# Side-chain swaps in a minibinder against a ubiquinone-binding protein

The target is a ubiquinone-binding protein from Candidatus Pelagibacterales.

Target sequence: MSSATIKKIIPCKKEQLIEMVLDIEKYPEFVPWCIEGKVSDRNEIEDLITFNGDLKVGKSILNETFSSHVSYYKEKDTIIVTNLDGPLKHLKNEWKFKEVNNSTQLEFFIDFELKNPILNGIMKKSFELGLNKIAKAFEVRAIKLFK

Starting binder sequence: NEQKRELKRLLKFVRKEAREFLKEIGDKDPDAKEALEEILEFLDEIDEEADEIEDDEDADEKIAELRRKLRLAYIALAMLRKV

The two are predicted to dock like this:
Amino acid sequence: MSSATIKKIIPCKKEQLIEMVLDIEKYPEFVPWCIEGKVSDRNEIEDLITFNGDLKVGKSILNETFSSHVSYYKEKDTIIVTNLDGPLKHLKNEWKFKEVNNSTQLEFFIDFELKNPILNGIMKKSFELGLNKIAKAFEVRAIKLFK
Amino acid sequence: NEQKRELKRLLKFVRKEAREFLKEIGDKDPDAKEALEEILEFLDEIDEEADEIEDDEDADEKIAELRRKLRLAYIALAMLRKV
């Protein structure tokens, strides 16, 4: 069982970053291994927005769909993502946003486990090595969109 | 078995991409090199498992499971490569 955490300060407003993270249908534009993002069953009650997200990951005919449940807690400036279907046995993914002067501190936490235990070591290692590249892609995207 | 031949063709493709990336990084990134070598070993394991599948009633299901493993190995490779 291993987890990864990244903290970054991004020179964008909190609300802008939250909108960008929730807009998974745009992920193929800037997330290098994402082919498609789909949103379904969106619901909003008081301070909570929820939806199901399907991310198709890979390239060409070698791809896999990860289905997740997304919960955005408006008052906590927190996005929580859990697993619904696909190759994962478990997923806990948290995005926390905190205003810092003219910028936002983004905290990203992820812990996942594949159904196939042999692949867990390989996938976690590959993801950890690629995580800073993904974080950079989100930062570059945010600057491009909002600056 | 046609599904086994297709699986072997996809294995060859993924192995080729992993080896090309390994050449590209050389000794510049030892952690990525180690991860690529682990992926290559896993591809060899899939290949060996494929050879052990007999052409019986369960062959299609066993090949489908190996194909799922190959898809995930390719995603791991893609995460390393950033492109």
């Amino acid at each position: 069982m291993s987890s990864a955490t990244i903290k970054k300060i991004i020179p964008c407003k909190k609300e802008q970053l939250i909108e960008m993270v929730l807009d998974i249908e745009k992920y193929p534009e800037f997330v290098p291994w994402c082919i498609e993002g789909k949103v379904s069953d969106r619901n909003e009650i008081e301070d909570l927005i929820t939806f199901n997200g399907d991310l198709k990951v890979g390239k060409s005919i070698l791809n896999e769909t990860f289905s997740s449940h997304v919960s955005y807690y408006k008052e906590k400036d927190t996005i929580i993502v859990t697993n619904l279907d696909g190759p994962l046995k478990h997923l806990k993914n948290e995005w926390k946003f905190k205003e810092v002067n003219n910028s936002t501190q983004l905290e990203f936490f992820i812990d996942f486990e594949l159904k196939n235990p042999i692949l867990n070591g390989i996938m976690k290692k590959s993801f950890e090595l690629g995580l800073n590249k993904i974080a950079k892609a989100f930062e570059v995207r945010a600057i491009k969109l909002f600056k | 078995n046609e599904q086994k031949r297709e699986l072997k063709r996809l294995l060859k493709f993924v192995r080729k991409e992993a080896r090309e990336f390994l050449k590209e990084i050389g000794d510049k990134d030892p952690d990525a090199k180690e991860a690529l070598e682990e992926i290559l070993e896993f591809l060899d394991e899939i290949d060996e498992e494929a050879d052990e599948i007999e052409d019986d009633e369960d062959a299609d299901e066993k090949i489908a499971e190996l194909r799922r493993k190959l898809r995930l190995a390719y995603i791991a490779l893609a995460m390393l490569r950033k492109v």

Every structure and outcome here is a computed prediction, not a laboratory measurement.

## Step 1: L10F

Is the binder's L10F variant expected to keep, gain or lose binding? It is likely to lose binding, so the starting design remains the baseline. In helix 1, phenylalanine meets target I61 and L62 just as leucine does, but binder L70 loses contact with L62. The larger ring may disturb the packing around it.

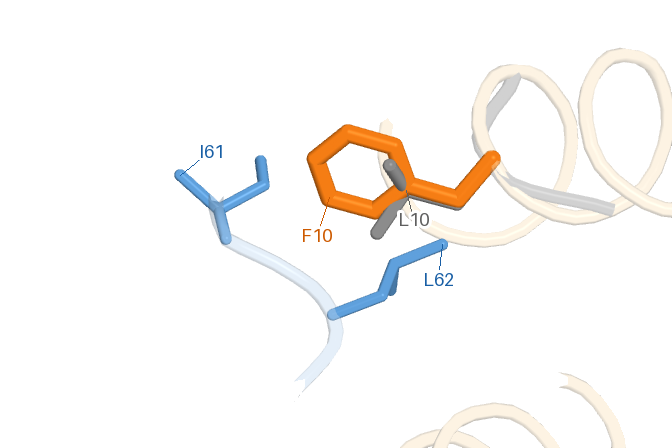
L10F beside target I61 and L62, with the old side chain gray, the new one orange and target residues blue. The close-ups each come from a single predicted structure, whose polar contacts are dashed; the text goes by what most predictions agree on, which may be fewer bonds.

## Step 2: E17F

What is the expected effect of E17F relative to the baseline? Binding is likely impaired. This helix 1 glutamate only grazes target K59, and phenylalanine finds no lasting partner. Removing a negative charge near that lysine may be the cost.

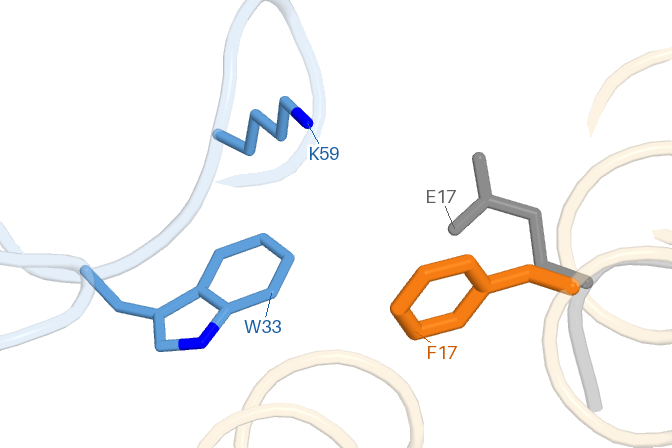
E17F with target W33 and K59.

## Step 3: I75Y

Does I75Y compromise recognition of the target? Yes, predicted recognition suffers severely. Isoleucine in helix 3 nestles against target V57, E64 and M123. With tyrosine, the complex cannot be placed reliably, so its contacts are unknown. A long ring with a polar tip probably does not fit here.

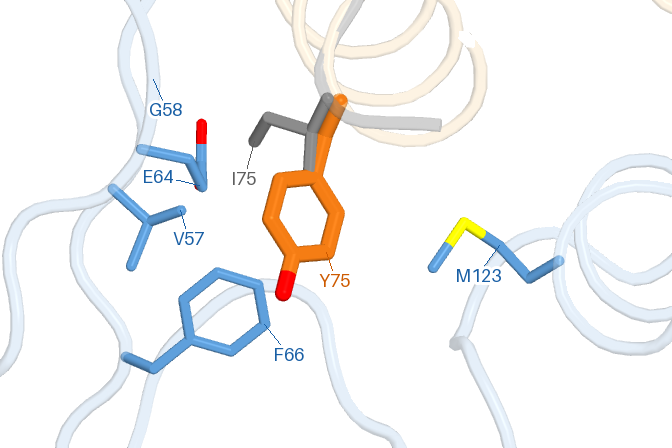
I75Y with target V57, G58, E64, F66 and M123.

## Step 4: Y74L

Should Y74L keep, gain or lose binding? A loss is predicted. Tyrosine in helix 3 lies against target K59 and L62. Leucine retains L62 and trades K59 for target W33, while binder F13 picks up K59. The broad ring seems to cover this surface better.

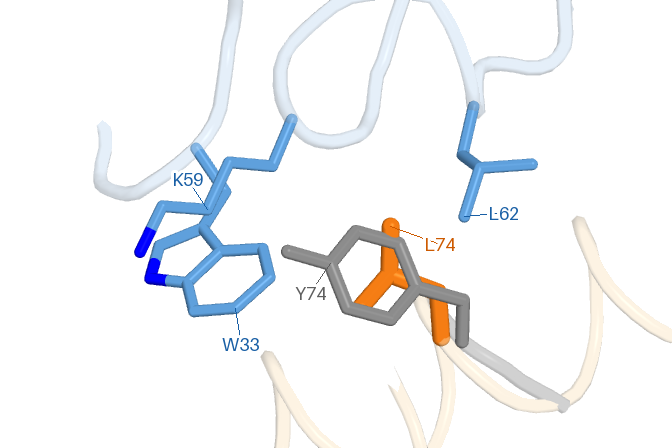
Y74L with target W33, K59 and L62.

## Step 5: A32M

How is A32M expected to compare with the baseline? It is likely comparable and is not carried forward. Both side chains at this helix 2 position merely brush target L129. Elsewhere, binder D31 loses L129 and binder R81 gains a backbone hydrogen bond with target K133, with no clear net effect.

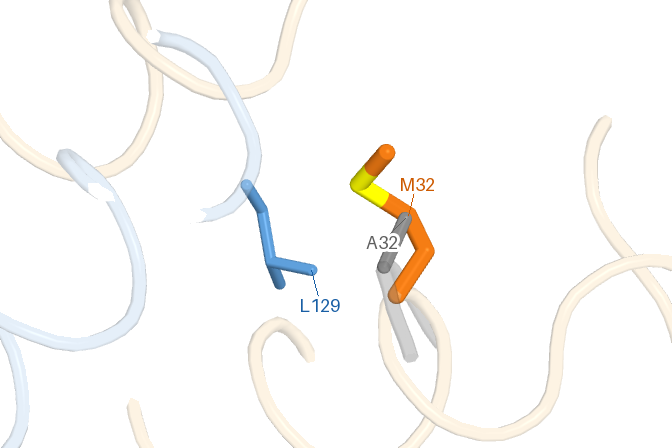
A32M with target L129.

## Step 6: E45M

Does E45M weaken recognition? No, predicted recognition is essentially unaffected, and the swap is set aside. The helix 2 glutamate has no stable target contact, whereas methionine reaches target I118, and binder R81 again bonds with target K133. An added hydrophobic contact is not automatically a gain.

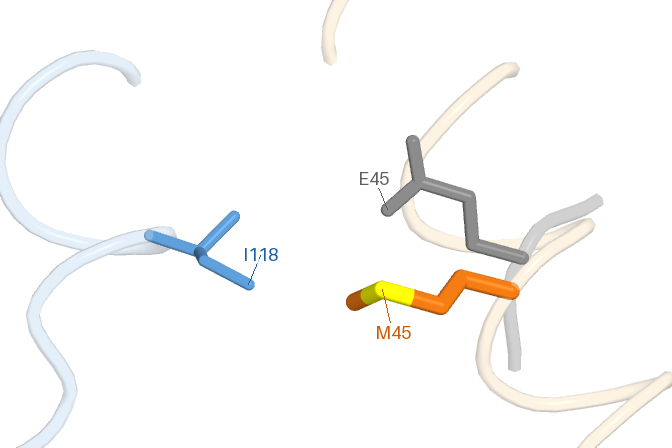
E45M with target I118.

## Step 7: K82R

Is K82R likely to keep, gain or lose binding? It is likely to keep it, leaving the baseline unchanged. Lysine in the binder's terminal loop rests against target K133, while arginine hardly reaches it. This contact between like charges appears to contribute little.

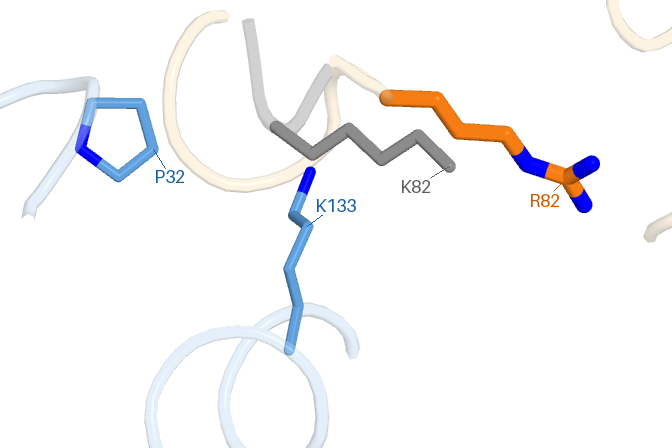
K82R with target P32 and K133.

## Step 8: I39A

What outcome is expected for I39A? Binding is likely weaker than the baseline's. Isoleucine in helix 2 presses against target I122, and alanine is almost too short to touch it. The swap probably leaves a gap in the hydrophobic packing against the target helix.

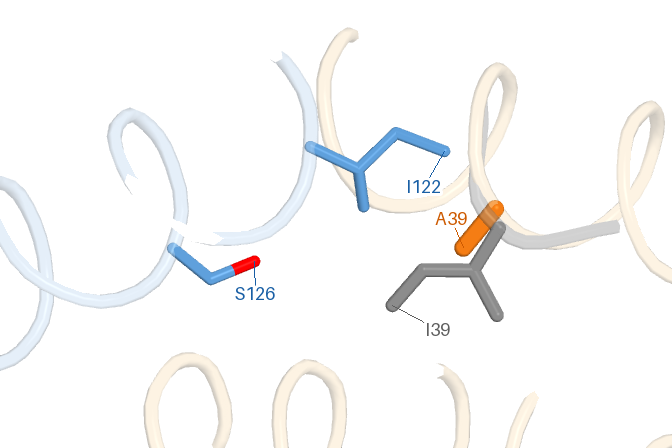
I39A with target I122 and S126.

## Step 9: D31H

Does D31H compromise recognition? No, predicted recognition stays about the same, and the baseline stands. Aspartate and histidine both contact target L129 from helix 2, which suggests that the negative charge is dispensable.

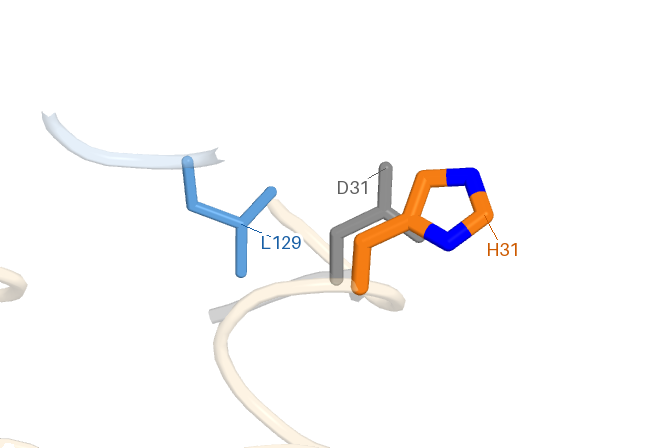
D31H with target L129.

## Step 10: V83F

Would V83F keep, gain or lose binding? It is predicted to keep it, without displacing the baseline. The binder's last residue goes from skimming target P32 to lying against P32, K133 and A137. A chain end may be too mobile to profit from such contacts.

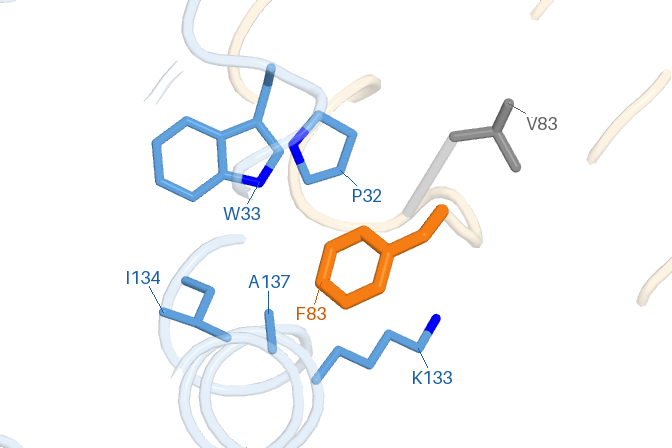
V83F with target P32, W33, K133, I134 and A137.

## Step 11: D31L

How should D31L fare against the baseline? Predicted binding is comparable, so aspartate stays. Leucine also contacts target L129, yet pairing two hydrophobic side chains brings no evident benefit. With three chemistries performing alike, this helix 2 position looks permissive.

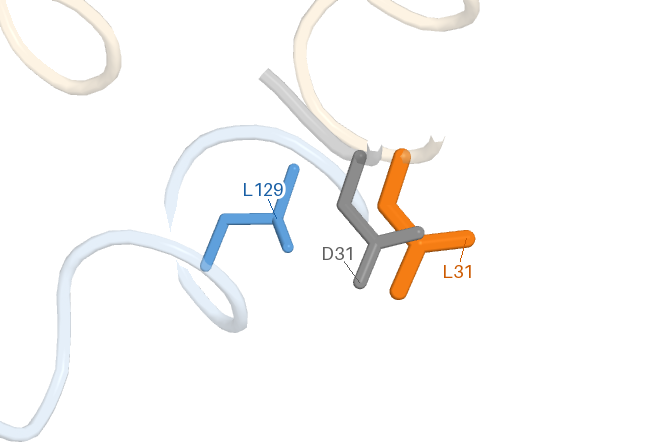
D31L with target L129.

## Step 12: L80Y

Does L80Y harm recognition? Yes, predicted recognition is compromised. Leucine in helix 3 contacts target S126 and L129 and makes a backbone hydrogen bond with target K133. Tyrosine gives up L129 and K133 while adding hydrogen bonds to S126. Binder E38 gains packing against target K125, but binder D31 loses L129, and binder L72 and I75 lose target M123. The ring may push the surfaces apart, costing more than its bonds repay.

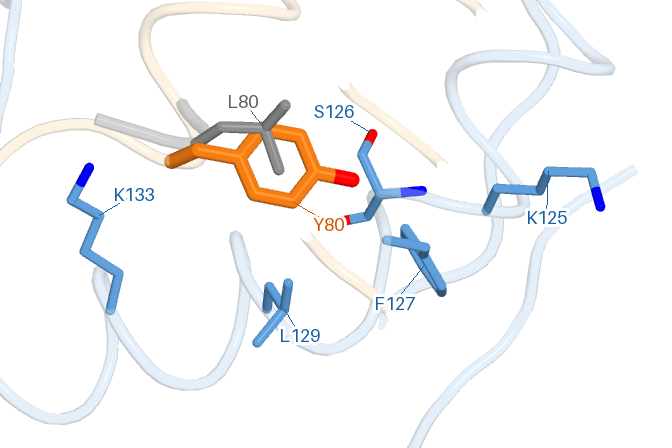
L80Y with target K125, S126, F127, L129 and K133.

## Step 13: R71S

Is R71S expected to keep, gain or lose binding? It is likely to gain binding and becomes the new baseline. Arginine in helix 3 contacts target L62, N63 and E64, with a hydrogen bond to the N63 backbone and a salt bridge to E64. Serine lets go of E64 but preserves the rest. A small polar residue may let the helix settle more comfortably, outweighing the lost salt bridge.

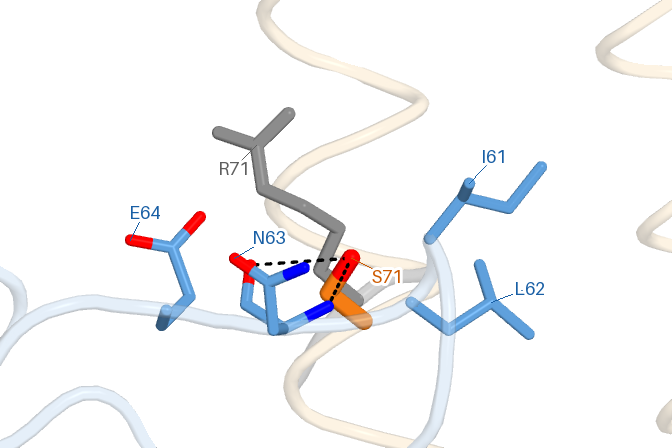
R71S with target I61, L62, N63 and E64.

## Step 14: A78L

What is expected of A78L relative to this baseline? Binding is likely improved, and the swap joins R71S in the baseline. Alanine in helix 3 touches target W33 and makes a backbone hydrogen bond with it. Leucine lacks that bond but contacts both W33 and target G58, plausibly filling vacant space beside the tryptophan ring.

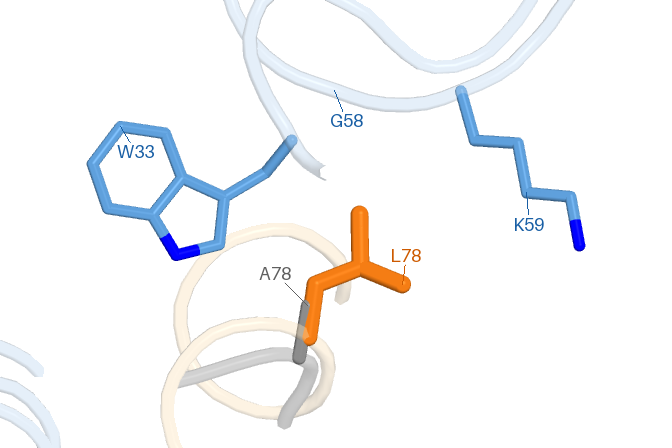
A78L with target W33, G58 and K59.

## Step 15: E38R

Does E38R compromise recognition? No, predicted recognition is largely unaffected, and glutamate is retained. Both residues contact target I122 from helix 2, but arginine forfeits the salt bridge to target K125. Binder E34 loses its bridge too, binder A35 leaves K125, and binder K82 leaves target K133. These contacts seem to matter less than they look.

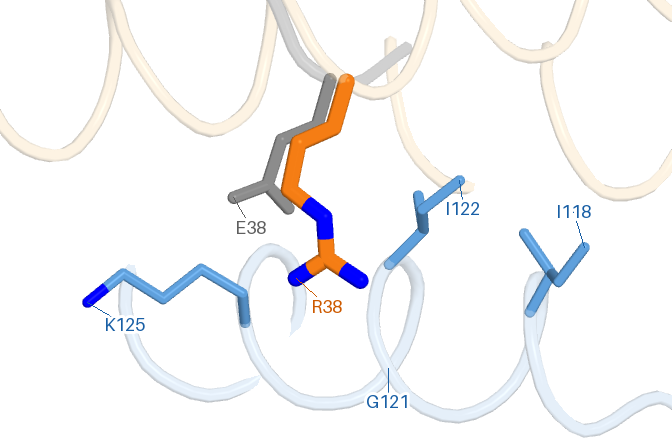
E38R with target I118, G121, I122 and K125.

## Step 16: S71K

Should S71K keep, gain or lose binding? It is likely to lose binding, so serine stays. Lysine holds target L62 and reaches E64, but gives up N63 and the hydrogen bond to its backbone. Binder R68 and L72 lose target E64, and binder I75 loses target G58, although L72 regains target M123. Both lysine and arginine trail serine, suggesting that long, positively charged side chains crowd this spot.

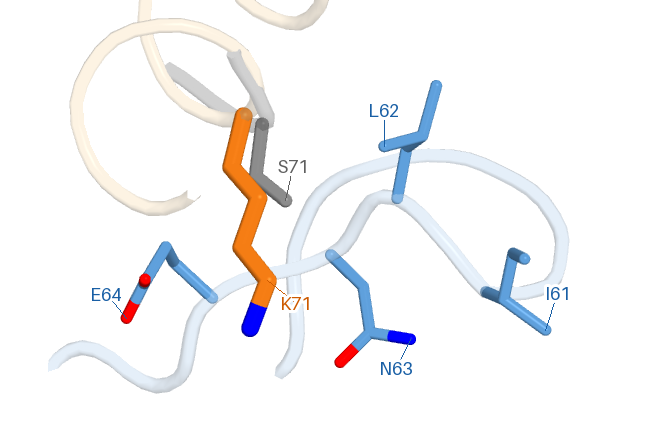
S71K with target I61, L62, N63 and E64.

## Step 17: R67V

How is R67V predicted to compare with the baseline? Binding is likely similar, and the swap is not adopted. Arginine in helix 3 makes only glancing contact with target I61, and valine has no consistent partner, so there is apparently little to lose.

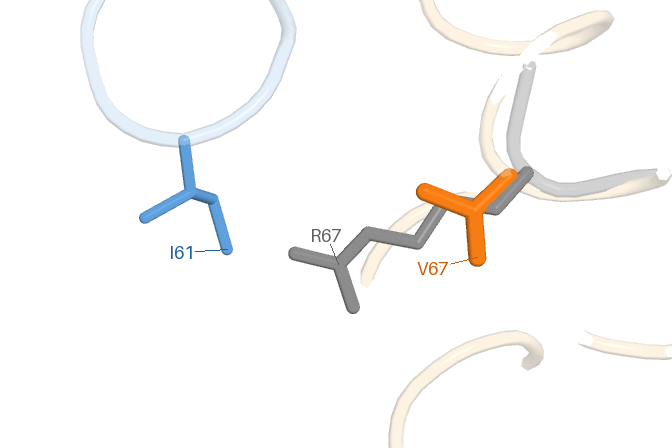
R67V with target I61.

## Step 18: A35Y

Does A35Y impair recognition? Yes, recognition is predicted to suffer. Tyrosine, like alanine, meets target K125 from helix 2. However, binder D31 loses target L129, binder E34 loses its salt bridge to K125, and binder K69 loses target L119. These scattered losses suggest that the ring is too bulky.

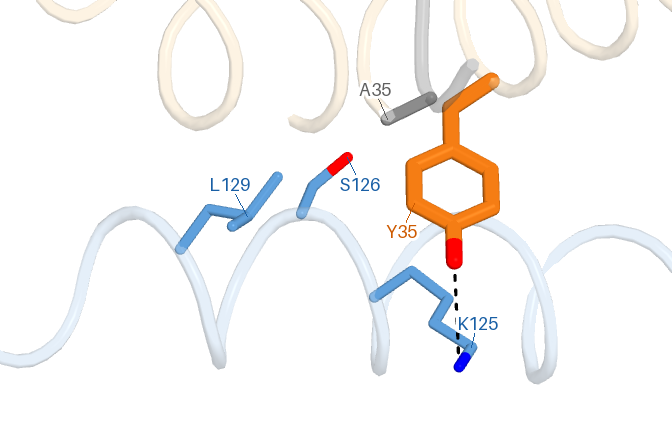
A35Y with target K125, S126 and L129.

## Step 19: A35V

Is A35V likely to keep, gain or lose binding? A gain is predicted, and the swap enters the baseline. Valine still contacts target K125, and binder E34 again loses its salt bridge, so that loss alone is unlikely to explain tyrosine's result. No new partner accounts for the gain. Valine may simply fit the lysine's hydrocarbon stem more snugly than alanine, without tyrosine's bulk.

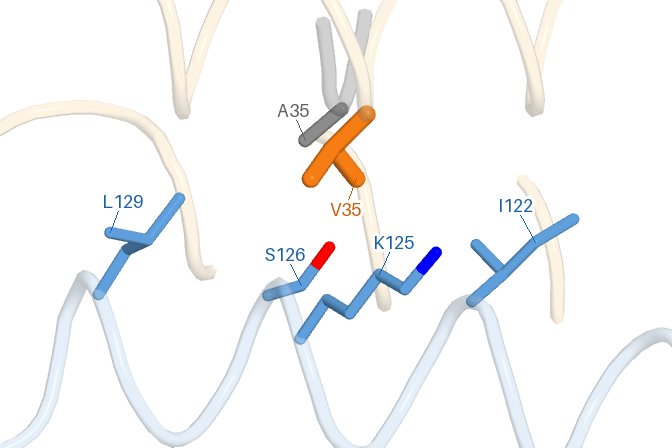
A35V with target I122, K125, S126 and L129.

## The resulting design

The best design carries R71S, A78L and A35V. Its modelled interface is confident, and its predicted binding is far better than the starting design's.

Final binder sequence: NEQKRELKRLLKFVRKEAREFLKEIGDKDPDAKEVLEEILEFLDEIDEEADEIEDDEDADEKIAELRRKLSLAYIALLMLRKV

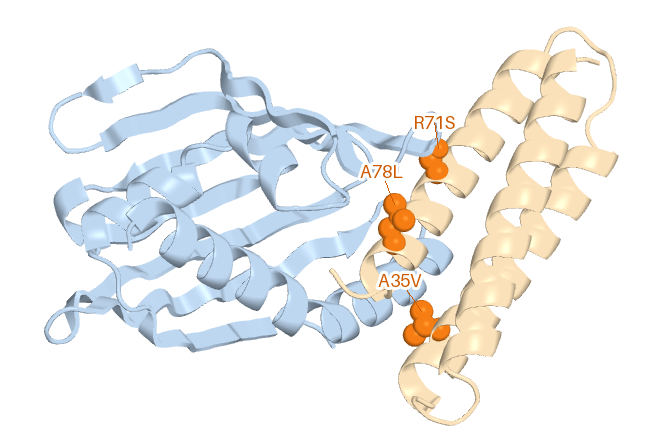
The final complex, with the target pale blue, the binder pale orange and the side chains that differ from the start as orange spheres.

## What this target wants from a binder

The predictions favor closely fitted, mostly hydrophobic packing, led by binder helix 3. They prefer isoleucine at 75 against target V57, G58, E64 and M123, tyrosine at 74 over target K59 and L62, leucine at 78 beside target W33, and leucine at 80 against target S126 and L129. Position 71 does best with a small polar serine that bonds to the target's N63 backbone. Binder L72, A76 and M79 also lie in the interface, but their preferences are untested.

In helix 2, the predictions favor valine at 35 against target K125 and isoleucine at 39 against target I122, next to the untested binder F42. In helix 1, they favor leucine at 10 against target I61 and L62, and glutamate over phenylalanine at 17.

They argue against aromatic rings at binder positions 10, 35, 80 and especially 75, against shrinking 39 or 74, and against long basic residues at 71. The swaps tried at 31, 32, 38, 45, 67, 82 and 83 make little predicted difference. Overall, matching side-chain size to the available space appears more useful than adding peripheral contacts or preserving salt bridges.